# Substitutions in an antibody Fv against a DEAD/DEAH box helicase

The target is a DEAD/DEAH box helicase from Bacteroidales, possibly a single domain of it.

Target sequence: MYKLRDYQQKASDSAVSFFNNKAKKTNAIMVLPTGSGKSLIIADIAARLEGHTLVFQPSKEILEQNFKKLCSYGILDCSIYSASFNSKEISRITFATIGSVKAHPELFTHFKNIIVDECHLVNPKEGMYKDFFDSVKCKVLGLTATPYRLSSSRNFGSMLKFITRTKPNVFSEVIYHVQVSTLLDMGY

Starting Fv, numbered sequentially along each chain: VH: EVQLVESGGGLVQPGGSLRLSCAASGFTSKFGVMHWVRQAPGKGLEWVASIYTYVGVTSYADSVKGRFTISADTSKNTAYLQMNSLRAEDTAVYYCARTDGSRDRITLDYWGQGTLVTVSS VL: DIQMTQSPSSLSASVGDRVTITCRASQSIRNYLAWYQQKPGKAPKLLIYSASSLESGVPSRFSGSRSGTDFTLTISSLQPEDFATYYCQQRSYYNGGKPTFGQGTKVEIK

A model of the two together, with the target as the first chain:
């Protein structure tokens, strides 16, 4: 059993409201710093959402840690779709690596919600995430502590750019953020 | 065919110990949850313990915490309930049950036939 | 912990009668509720999952419904083989995924 801190509850509420807004078709991010309890926030969002939810994790190790935490919270309608785990099981909540789902987007057409952990790793121009998002009709919420990507410039080489401002972009707005100063003010 | 078979029940003195086993077969999902549910004579169903076998996460009813330990051997598809410091009120039929996590249900989908544990002087 | 209050504790009915059994959860559990049938000397059998979804092989005379925290199992036309004890069971992530059963309802045929 778990209890959310105030900022975690607000993050979860914002995410659920985002996914439930059927009129809005844009994708969004939440900026959640290291130490904010992102795994608990992801678990609460996934448990609260109607319909099938994909949760993309950036690596096997992070996926396994966060999946174990999900199970420890008592969420049981979950599975892993990842070659690294030798698993192609799909449940209402499916933790996955993008490399594993990219070849078979037809298996996920009944999904409505996508959560992307470490969403700053999503390439907005090309790549596995872009291809998969184009293949399904899901709303996408990204989570990251570092909402920036390196962007190439002919005149300046590489520059940091906020991921909602890249051209092209996948994520077009920030629906919630927590700063490190806020956590320190609360005694964290 | 999905099948759960309990064993290990019997007569034991108060303060004694027993180990129950539940052999499972016919499942294809690795994300299932194994449960023990007991039923005292003439009484209702009481959940005892659960194990999410893939990750090893366990949970217990307050009435058995510190005395009972649930475990699993995934290579044998078998769940166990180690029962220590047994009391008369632990007398019950013990059922093994399984939730199949890959089917989007959180119910106790499959049940064994039960094994009787009697704790009596 | 989430408590399930099941009523009645027993009832008598005739073949063909409509039978209604209720469970109330002590807090919201969404649709994470199941109904089981148990005959004497046998293990429980799942009838209804997700509050209202009929398990495969269960006769259509069984149905489940939800209104807030109140849940109902209905047998539209009682048959002789429906003599049994019925249990509701919740399993909500709000309670750490710990199952909680109602006290049971024994259905006796007159």
């Amino acid at each position: 059993m778990y209890k959310l801190r105030d900022y975690q509850q607000k993050a979860s509420d914002s995410a659920v409201s985002f996914f439930n807004n059927k009129a809005k078709k844009t994708n969004a991010i939440m900026v959640l710093p290291t130490g904010s309890g992102k795994s608990l926030i992801i678990a609460d969002i996934a448990a609260r959402l109607e319909g099938h939810t994909l949760v993309f994790q950036p690596s096997k190790e992070i996926l396994e840690q966060n999946f174990k935490k999900l199970c420890s919270y008592g969420i049981l309608d979950c599975s892993i779709y990842s070659a690294s785990f030798n698993s192609k099981e799909i449940s209402r909540i499916t933790f996955a690596t993008i490399g594993s789902v990219k070849a078979h987007p037809e298996l996920f057409t009944h999904f409505k919600n996508i959560i992307v952990d470490e969403c700053h790793l999503v390439n907005p121009k090309e790549g596995m995430y872009k291809d998969f998002f184009d293949s399904v009709k899901c709303k996408v919420l990204g989570l990251t502590a570092t909402p920036y990507r390196l962007s190439s410039s002919r005149n300046f080489g590489s520059m940091l750019k906020f991921i909602t401002r890249t051209k092209p972009n996948v994520f077009s707005e920030v629906i919630y953020h927590v700063q490190v100063s806020t956590l320190l003010d609360m005694g964290y | 065919e999905v099948q759960l078979v309990e064993s290990g029940g019997g007569l034991v003195q108060p303060g004694g110990s027993l180990r129950l086993s539940c052999a499972a077969s016919g499942f294809t999902s690795k994300f299932g949850v194994m449960h023990w549910v007991r039923q005292a004579p003439g009484k209702g169903l009481e959940w005892v313990a659960s194990i999410y076998t893939y990750v090893g996460v366990t949970s217990y009813a307050d009435s058995v915490k510190g005395r009972f330990t649930i475990s699993a051997d995934t290579s044998k598809n078998t769940a166990y309930l180690q029962m220590n410091s047994l009391r008369a009120e632990d007398t019950a039929v013990y059922y093994c049950a399984r939730t199949d996590g890959s089917r989007d249900r959180i119910t106790l989908d499959y049940w064994g036939q039960g094994t009787l544990v009697t704790v009596s002087s | 912990d989430i408590q399930m209050t099941q009523s009645p504790s027993s009832l008598s009915a005739s073949v063909g009668d409509r039978v209604t059994i209720t469970c109330r959860a002590s807090q919201s559990i969404r649709n994470y509720l199941a109904w089981y049938q148990q005959k004497p000397g046998k293990a429980p059998k799942l009838l209804i999952y997700s509050a209202s979804s009929l398990e495969s092989g269960v006769p259509s005379r069984f149905s489940g419904s939800r209104s807030g925290t109140d849940f109902t199992l209905t047998i539209s036309s009682l048959q002789p083989e429906d003599f049994a004890t019925y249990y509701c069971q919740q399993r909500s992530y709000y309670n750490g995924g710990k199952p909680t059963f109602g006290q049971g309802t024994k259905v006796e045929i007159k």

Every structure and outcome here is a computed prediction, not a measurement.

## Mutant 1

The substitution is S to V at heavy position 29, in CDR-H1, where serine hydrogen-bonds to target loop residue E89. If it is introduced, binding is predicted to weaken sharply.

The model cannot place this mutant reliably on the target. Valine has no hydroxyl to offer the carboxylate, and its branching may also crowd the loop. The starting Fv remains the working design.

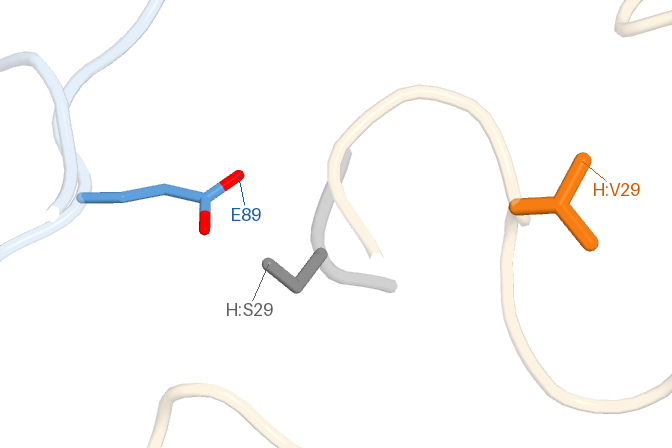
S to V at heavy 29 beside target E89, with the mutant overlaid on the earlier pose (old side chain gray, new orange, target blue). Throughout, dashed lines are the polar contacts of just the one model drawn; only those that persist from model to model count as bonds in the text.

## Mutant 2

F to P at heavy position 31 comes with Y to H at light position 93. The CDR-H1 phenylalanine rests against target F67, S79, I80, S87 and E89, and the CDR-L3 tyrosine against target A47 and I75. If both are engineered in, the target is expected to find the Fv a far looser partner.

No dependable binding geometry emerges, and the pair is dropped. Proline removes a well-packed ring and restricts the backbone, while histidine is smaller and more polar than tyrosine, so either could be responsible.

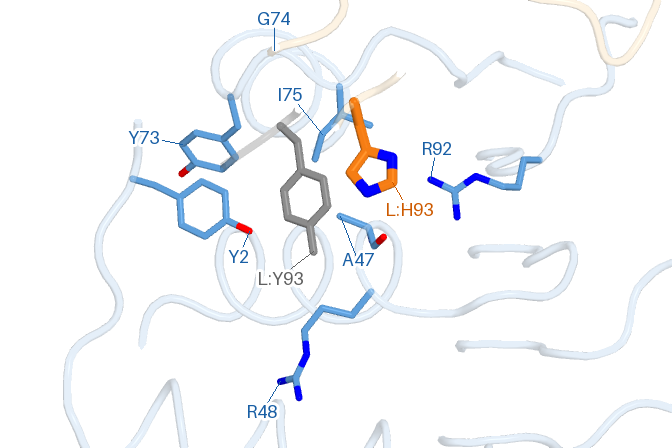
Y to H at light 93, with target residues including A47, R48 and I75.

## Mutant 3

Y to G at heavy position 54 accompanies Y to K at light position 93. Heavy Y54, in CDR-H2, only grazes target F67, I80 and F85, while light Y93 lies against target A47 and I75. In the prediction, this set underperforms the working design by a wide margin.

The complex is too uncertain for its contacts to be read. Glycine may loosen CDR-H2, and lysine may suit a nonpolar patch poorly, but the effects cannot be separated. Neither is kept.

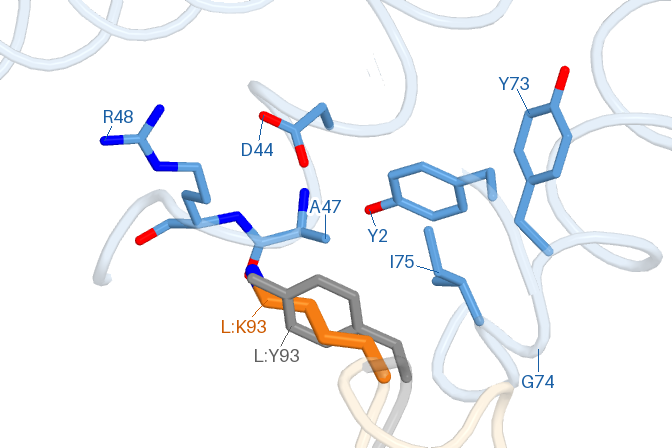
Y to K at light 93, overlaid on the earlier pose, near target D44, A47 and I75.

## Mutant 4

Y to Q at heavy position 52 replaces a CDR-H2 ring that contacts target C71 and L76. Relative to the working design, the mutant is predicted to bind better.

Glutamine retains only the contact with target C71, while nearby heavy Y54 settles against target I80. A slimmer side chain may let the loop seat more closely. Heavy Q52 joins the working design.

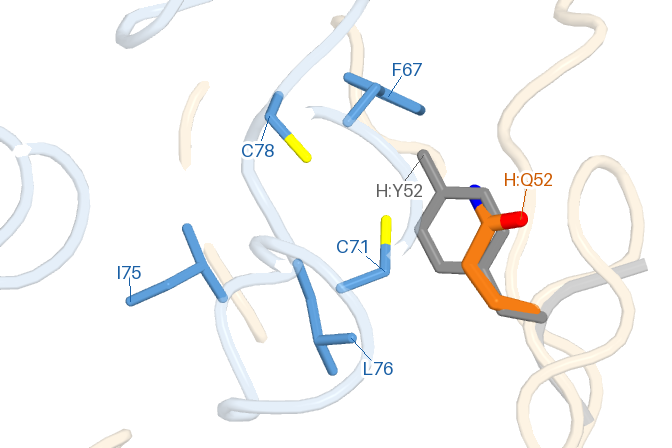
Y to Q at heavy 52, with target F67, C71, I75, L76 and C78.

## Mutant 5

CDR-H2 takes Y to I at heavy position 54 and V to L at heavy position 57. The tyrosine touches target I80, and the valine meets the target helix at K68, C71 and S72. Should both be adopted, the target is expected to be held much more weakly.

The model finds no trustworthy arrangement, so both are discarded. Heavy 54 may prefer a flat ring, or leucine may be too long to fit against the helix.

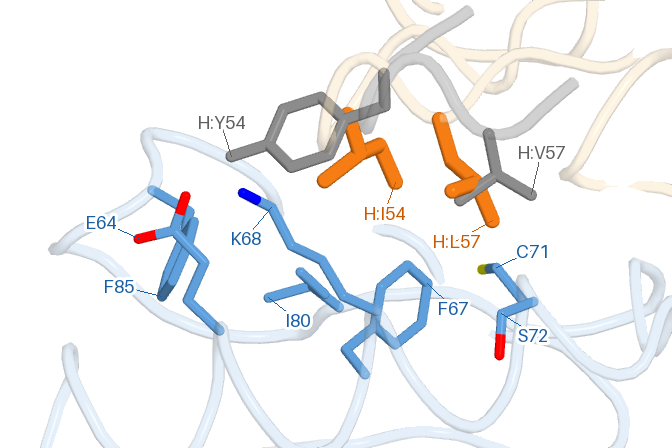
V to L at heavy 57 and Y to I at heavy 54, near target K68, C71, S72, I80 and F85.

## Mutant 6

Y to V at light position 93 removes a ring that now touches target Y2, A47 and I75. If it is introduced, predicted binding weakens.

Valine reaches only target I75, and a new contact between heavy F54's position, still a tyrosine here, and target F67 does not compensate. The site seems to need the reach of a ring as well as hydrophobicity. Light Y93 stays.

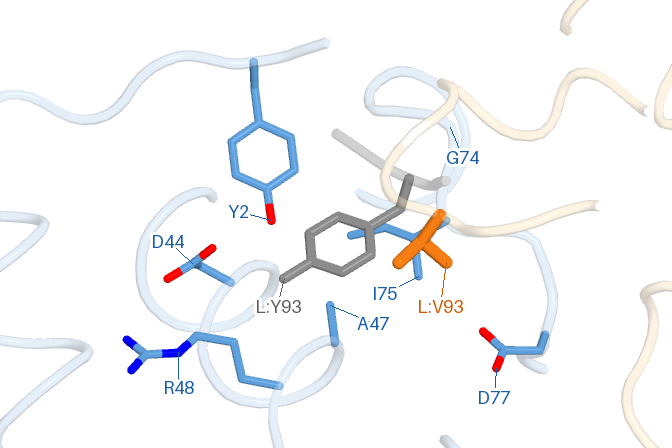
Y to V at light 93, with target residues including Y2, A47 and I75.

## Mutant 7

Y to F at heavy position 54 is paired with G to A at heavy position 101. The tyrosine contacts target I80, and the CDR-H3 glycine makes a backbone hydrogen bond to target S91. With both engineered in, the target is predicted to find the Fv a tighter partner.

Phenylalanine covers target I80 and F85, alanine trades the hydrogen bond for packing against target D77, and heavy T99 meets target L76. The added packing plausibly helps, though this mutant alone cannot assign the credit. Both substitutions are carried forward.

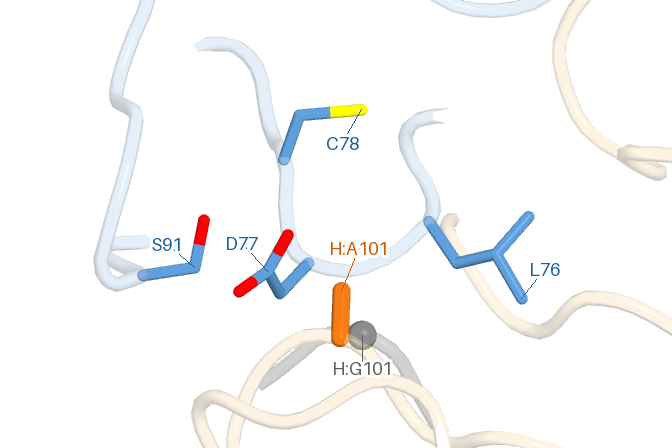
G to A at heavy 101, with target L76, D77, C78 and S91.

## Mutant 8

F to Y at heavy position 54 restores the hydroxyl on the ring beside target I80 and F85. In computed standing, this mutant roughly matches the working design.

Tyrosine keeps both contacts, while heavy K30 and light R30 gain hydrogen bonds to the backbone of target F85 and R48, respectively. Since the reversal matters little, heavy A101 probably accounts for the previous gain. The working design keeps heavy F54.

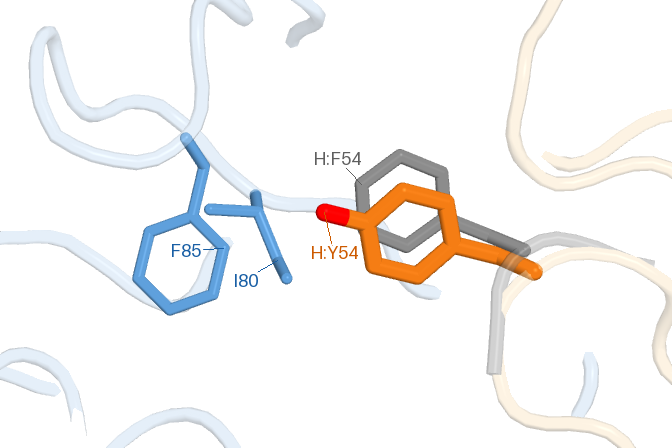
F to Y at heavy 54, with target I80 and F85.

## Mutant 9

F to Y at heavy position 31 comes with Y to D at light position 93. Heavy F31 sits among target F67, S79, I80, S87 and E89, and light Y93 currently contacts target D44, A47, Y73 and I75. Relative to the working design, the pair is predicted to bind worse.

Heavy Y31 preserves most packing and hydrogen-bonds to target S87. Light D93 forms a salt bridge with target R92, but gives up the ring's contacts and approaches negatively charged target D77. That exchange looks the likelier cause, although it is not isolated and several heavy-chain contacts also shift. Neither substitution is retained.

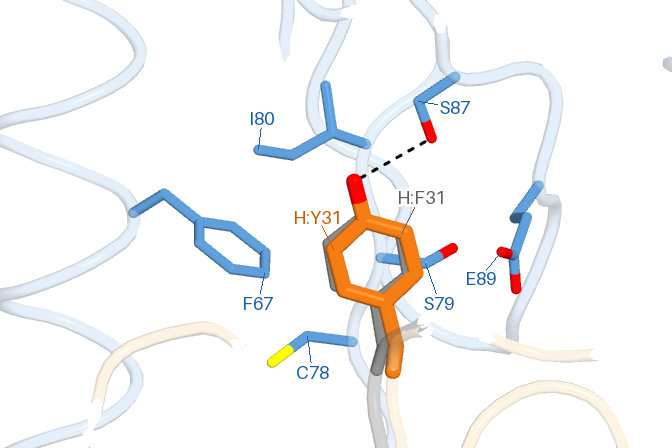
F to Y at heavy 31, near target F67, S79, I80, S87 and E89.

## Mutant 10

K to S at heavy position 30 shortens a CDR-H1 lysine that hydrogen-bonds to the backbone of target N86. The lysine also lies against target E89 and bonds to it through its own backbone. Should serine be adopted, the target is expected to be held about as tightly.

Serine keeps the backbone bond to target E89 and adds one from its hydroxyl, perhaps offsetting the lost contacts. Heavy K30 stays.

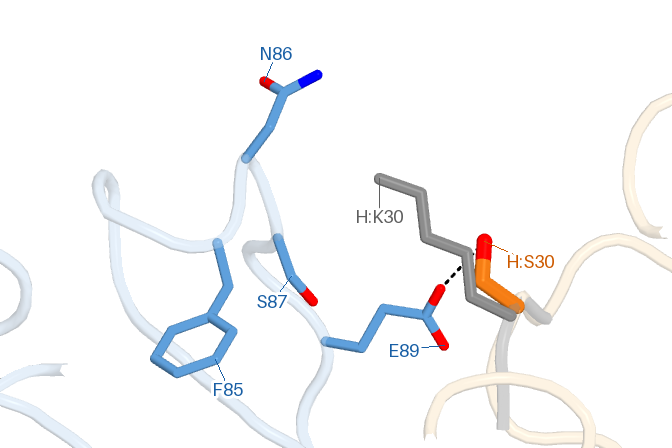
K to S at heavy 30, with target F85, N86, S87 and E89.

## Mutant 11

Y to R at light position 32 replaces a CDR-L1 tyrosine that hydrogen-bonds to the backbone of target A47. If it is introduced, modelled binding stays about the same.

Arginine forms a salt bridge with target D77 but sits near positively charged target R92, and some packing by heavy T99 and light Y93 disappears. Gains and losses appear to cancel, and the substitution is not kept.

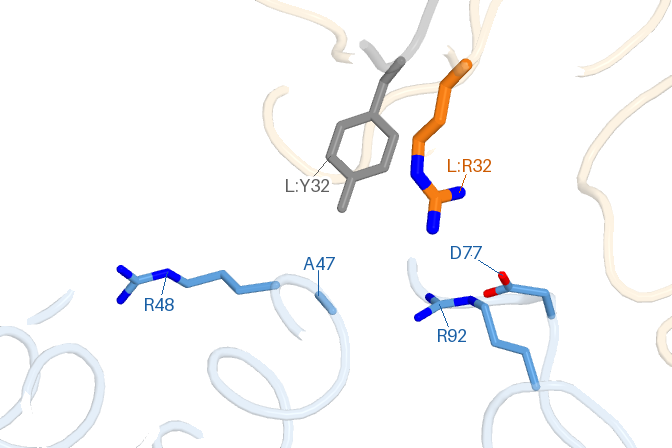
Y to R at light 32, with target A47, R48, D77 and R92.

## Mutant 12

CDR-H3 takes T to I at heavy position 99 and A to R at heavy position 101, where the existing residues contact target L76 and D77, respectively. If both are engineered in, the target is predicted to find the Fv a much looser partner.

Isoleucine makes no consistent contact, arginine merely brushes target D77 and C78, and heavy I106 loses target L76. Extra bulk at either position may displace the loop. Both are dropped.

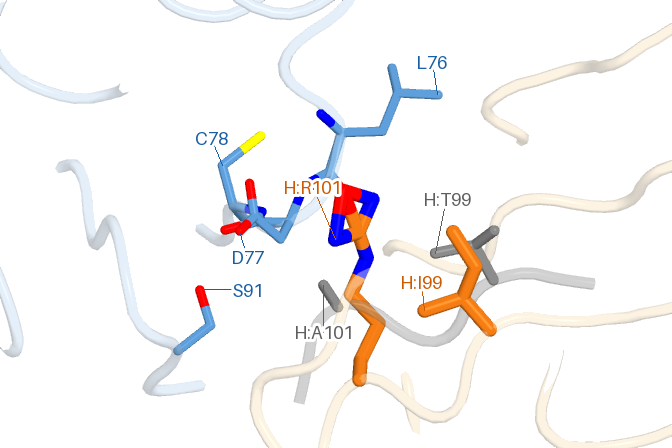
A to R at heavy 101 and T to I at heavy 99, with target L76, D77, C78 and S91.

## Mutant 13

R to Y at light position 91 changes a CDR-L3 residue lying against target L76. In the prediction, this mutant outperforms the working design.

The tyrosine has no persistent target contact, so direct interactions do not explain the gain. Heavy Q52 picks up target L76, heavy K30 bonds to the backbone of target F85, and light R30 no longer sits near the like charge of target R48, though heavy T99 and light Y32 lose contacts. The benefit may be indirect. Light Y91 is carried forward.

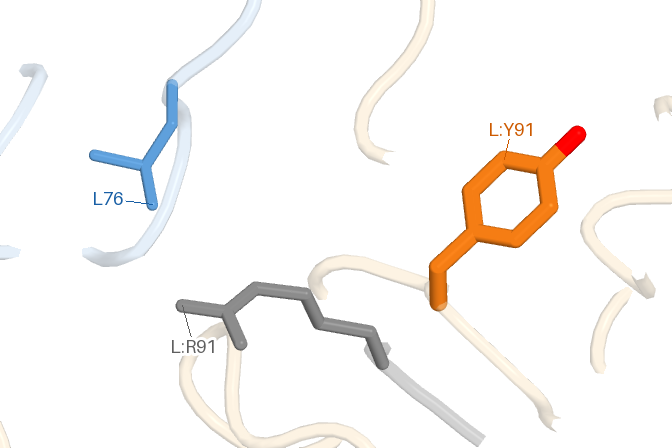
R to Y at light 91, with target L76.

## Mutant 14

F to W at heavy position 31 enlarges the ring nestled among target F67, S79, I80, S87 and E89. Relative to the working design, it is expected to bind worse.

Tryptophan holds none of those contacts reliably, and heavy K30 loses its bond to target F85. The site probably accommodates a single ring better than a fused pair. Heavy F31 stays.

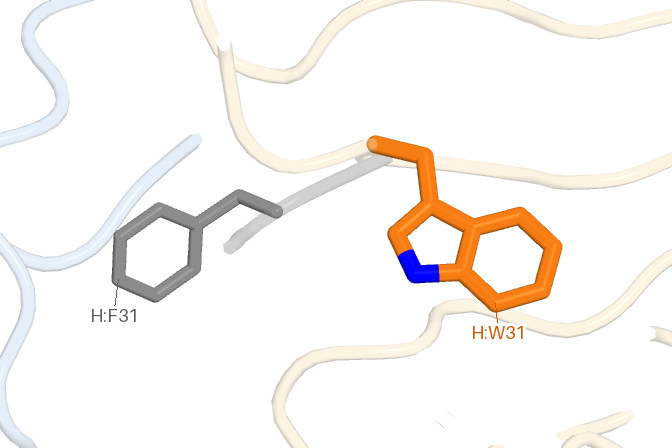
F to W at heavy 31, with the earlier binder overlaid on the new pose and no target residue near enough to draw.

## Mutant 15

S to W at heavy position 102 alters a CDR-H3 residue that skims target I90 and S91. Should it be adopted, the predicted hold on the target is about the same.

Tryptophan touches the same residues just as lightly, suggesting an edge position with room to spare. Heavy S102 is retained.

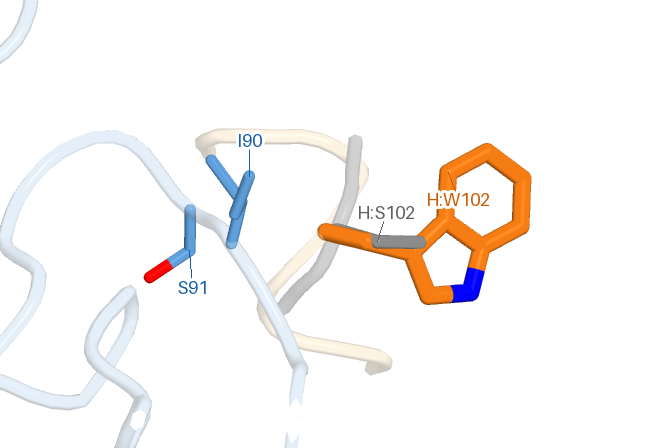
S to W at heavy 102, with target I90 and S91.

## Mutant 16

D to E at heavy position 104 accompanies G to D at light position 96. The CDR-H3 aspartate hydrogen-bonds to target H52 and the backbone of target R92, and also leans on that arginine. The CDR-L3 glycine lightly touches target M1, Y73 and G74. If both substitutions are introduced, binding is predicted to weaken.

Heavy E104 keeps the bond to target H52 and rests against it and target S91, but loses target R92. Light D96 contacts target M1. The longer acid may fit less well, or CDR-L3 may need glycine's flexibility. Neither is kept.

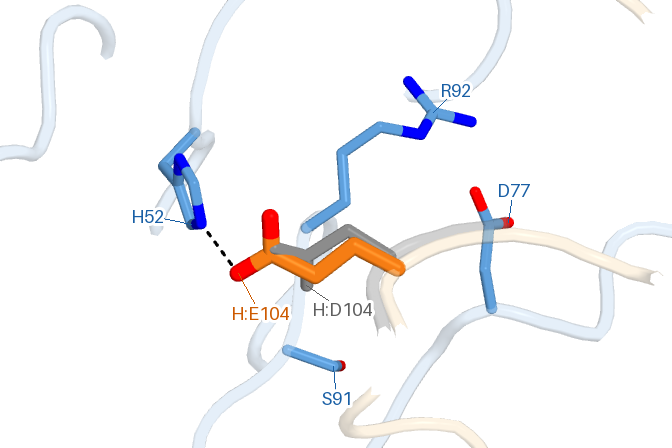
D to E at heavy 104, with target H52, D77, S91 and R92.

## What the predictions favor

The best design is mutant 13, predicted to bind far better than the start. It carries Y to Q at heavy 52, Y to F at heavy 54, G to A at heavy 101 and R to Y at light 91.

Final Fv: VH: EVQLVESGGGLVQPGGSLRLSCAASGFTSKFGVMHWVRQAPGKGLEWVASIQTFVGVTSYADSVKGRFTISADTSKNTAYLQMNSLRAEDTAVYYCARTDASRDRITLDYWGQGTLVTVSS VL: DIQMTQSPSSLSASVGDRVTITCRASQSIRNYLAWYQQKPGKAPKLLIYSASSLESGVPSRFSGSRSGTDFTLTISSLQPEDFATYYCQQYSYYNGGKPTFGQGTKVEIK

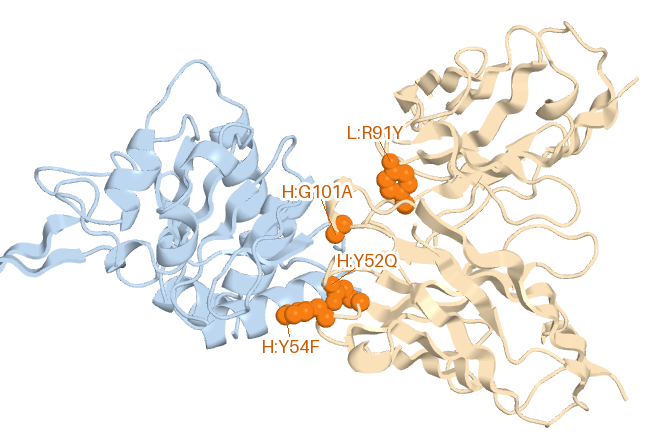
The final complex, with the target pale blue, the binder pale orange and side chains that differ from the start as orange spheres.

The heavy chain carries most of the modelled interface. In CDR-H1, the predictions favor a small hydrogen-bond donor at heavy 29 for target E89, and phenylalanine at heavy 31 against target F67, S79 and I80. In CDR-H2, they favor glutamine at heavy 52 and either F or Y at heavy 54, with heavy V55 and V57 lining the target helix around C71.

In CDR-H3, the favored arrangement has a small alanine at heavy 101 beside target D77, nonpolar heavy I106 against target L76 and D77, and heavy D104 bonding to target H52 and R92. The light chain does best with tyrosine at 93, spanning target A47 and I75, and tyrosine at 91, apparently in a supporting role.

Heavy 30, heavy 102 and light 32 each tolerate the one alternative tried, without gain. The predictions disfavor valine at heavy 29 or light 93 and tryptophan at heavy 31. Paired substitutions also caution, less conclusively, against proline at heavy 31, losing the ring at heavy 54, and enlarging heavy 57, 99, 101 or 104. New charges near target D77 and R92 show no predicted benefit, probably because pairing with one brings repulsion from the other.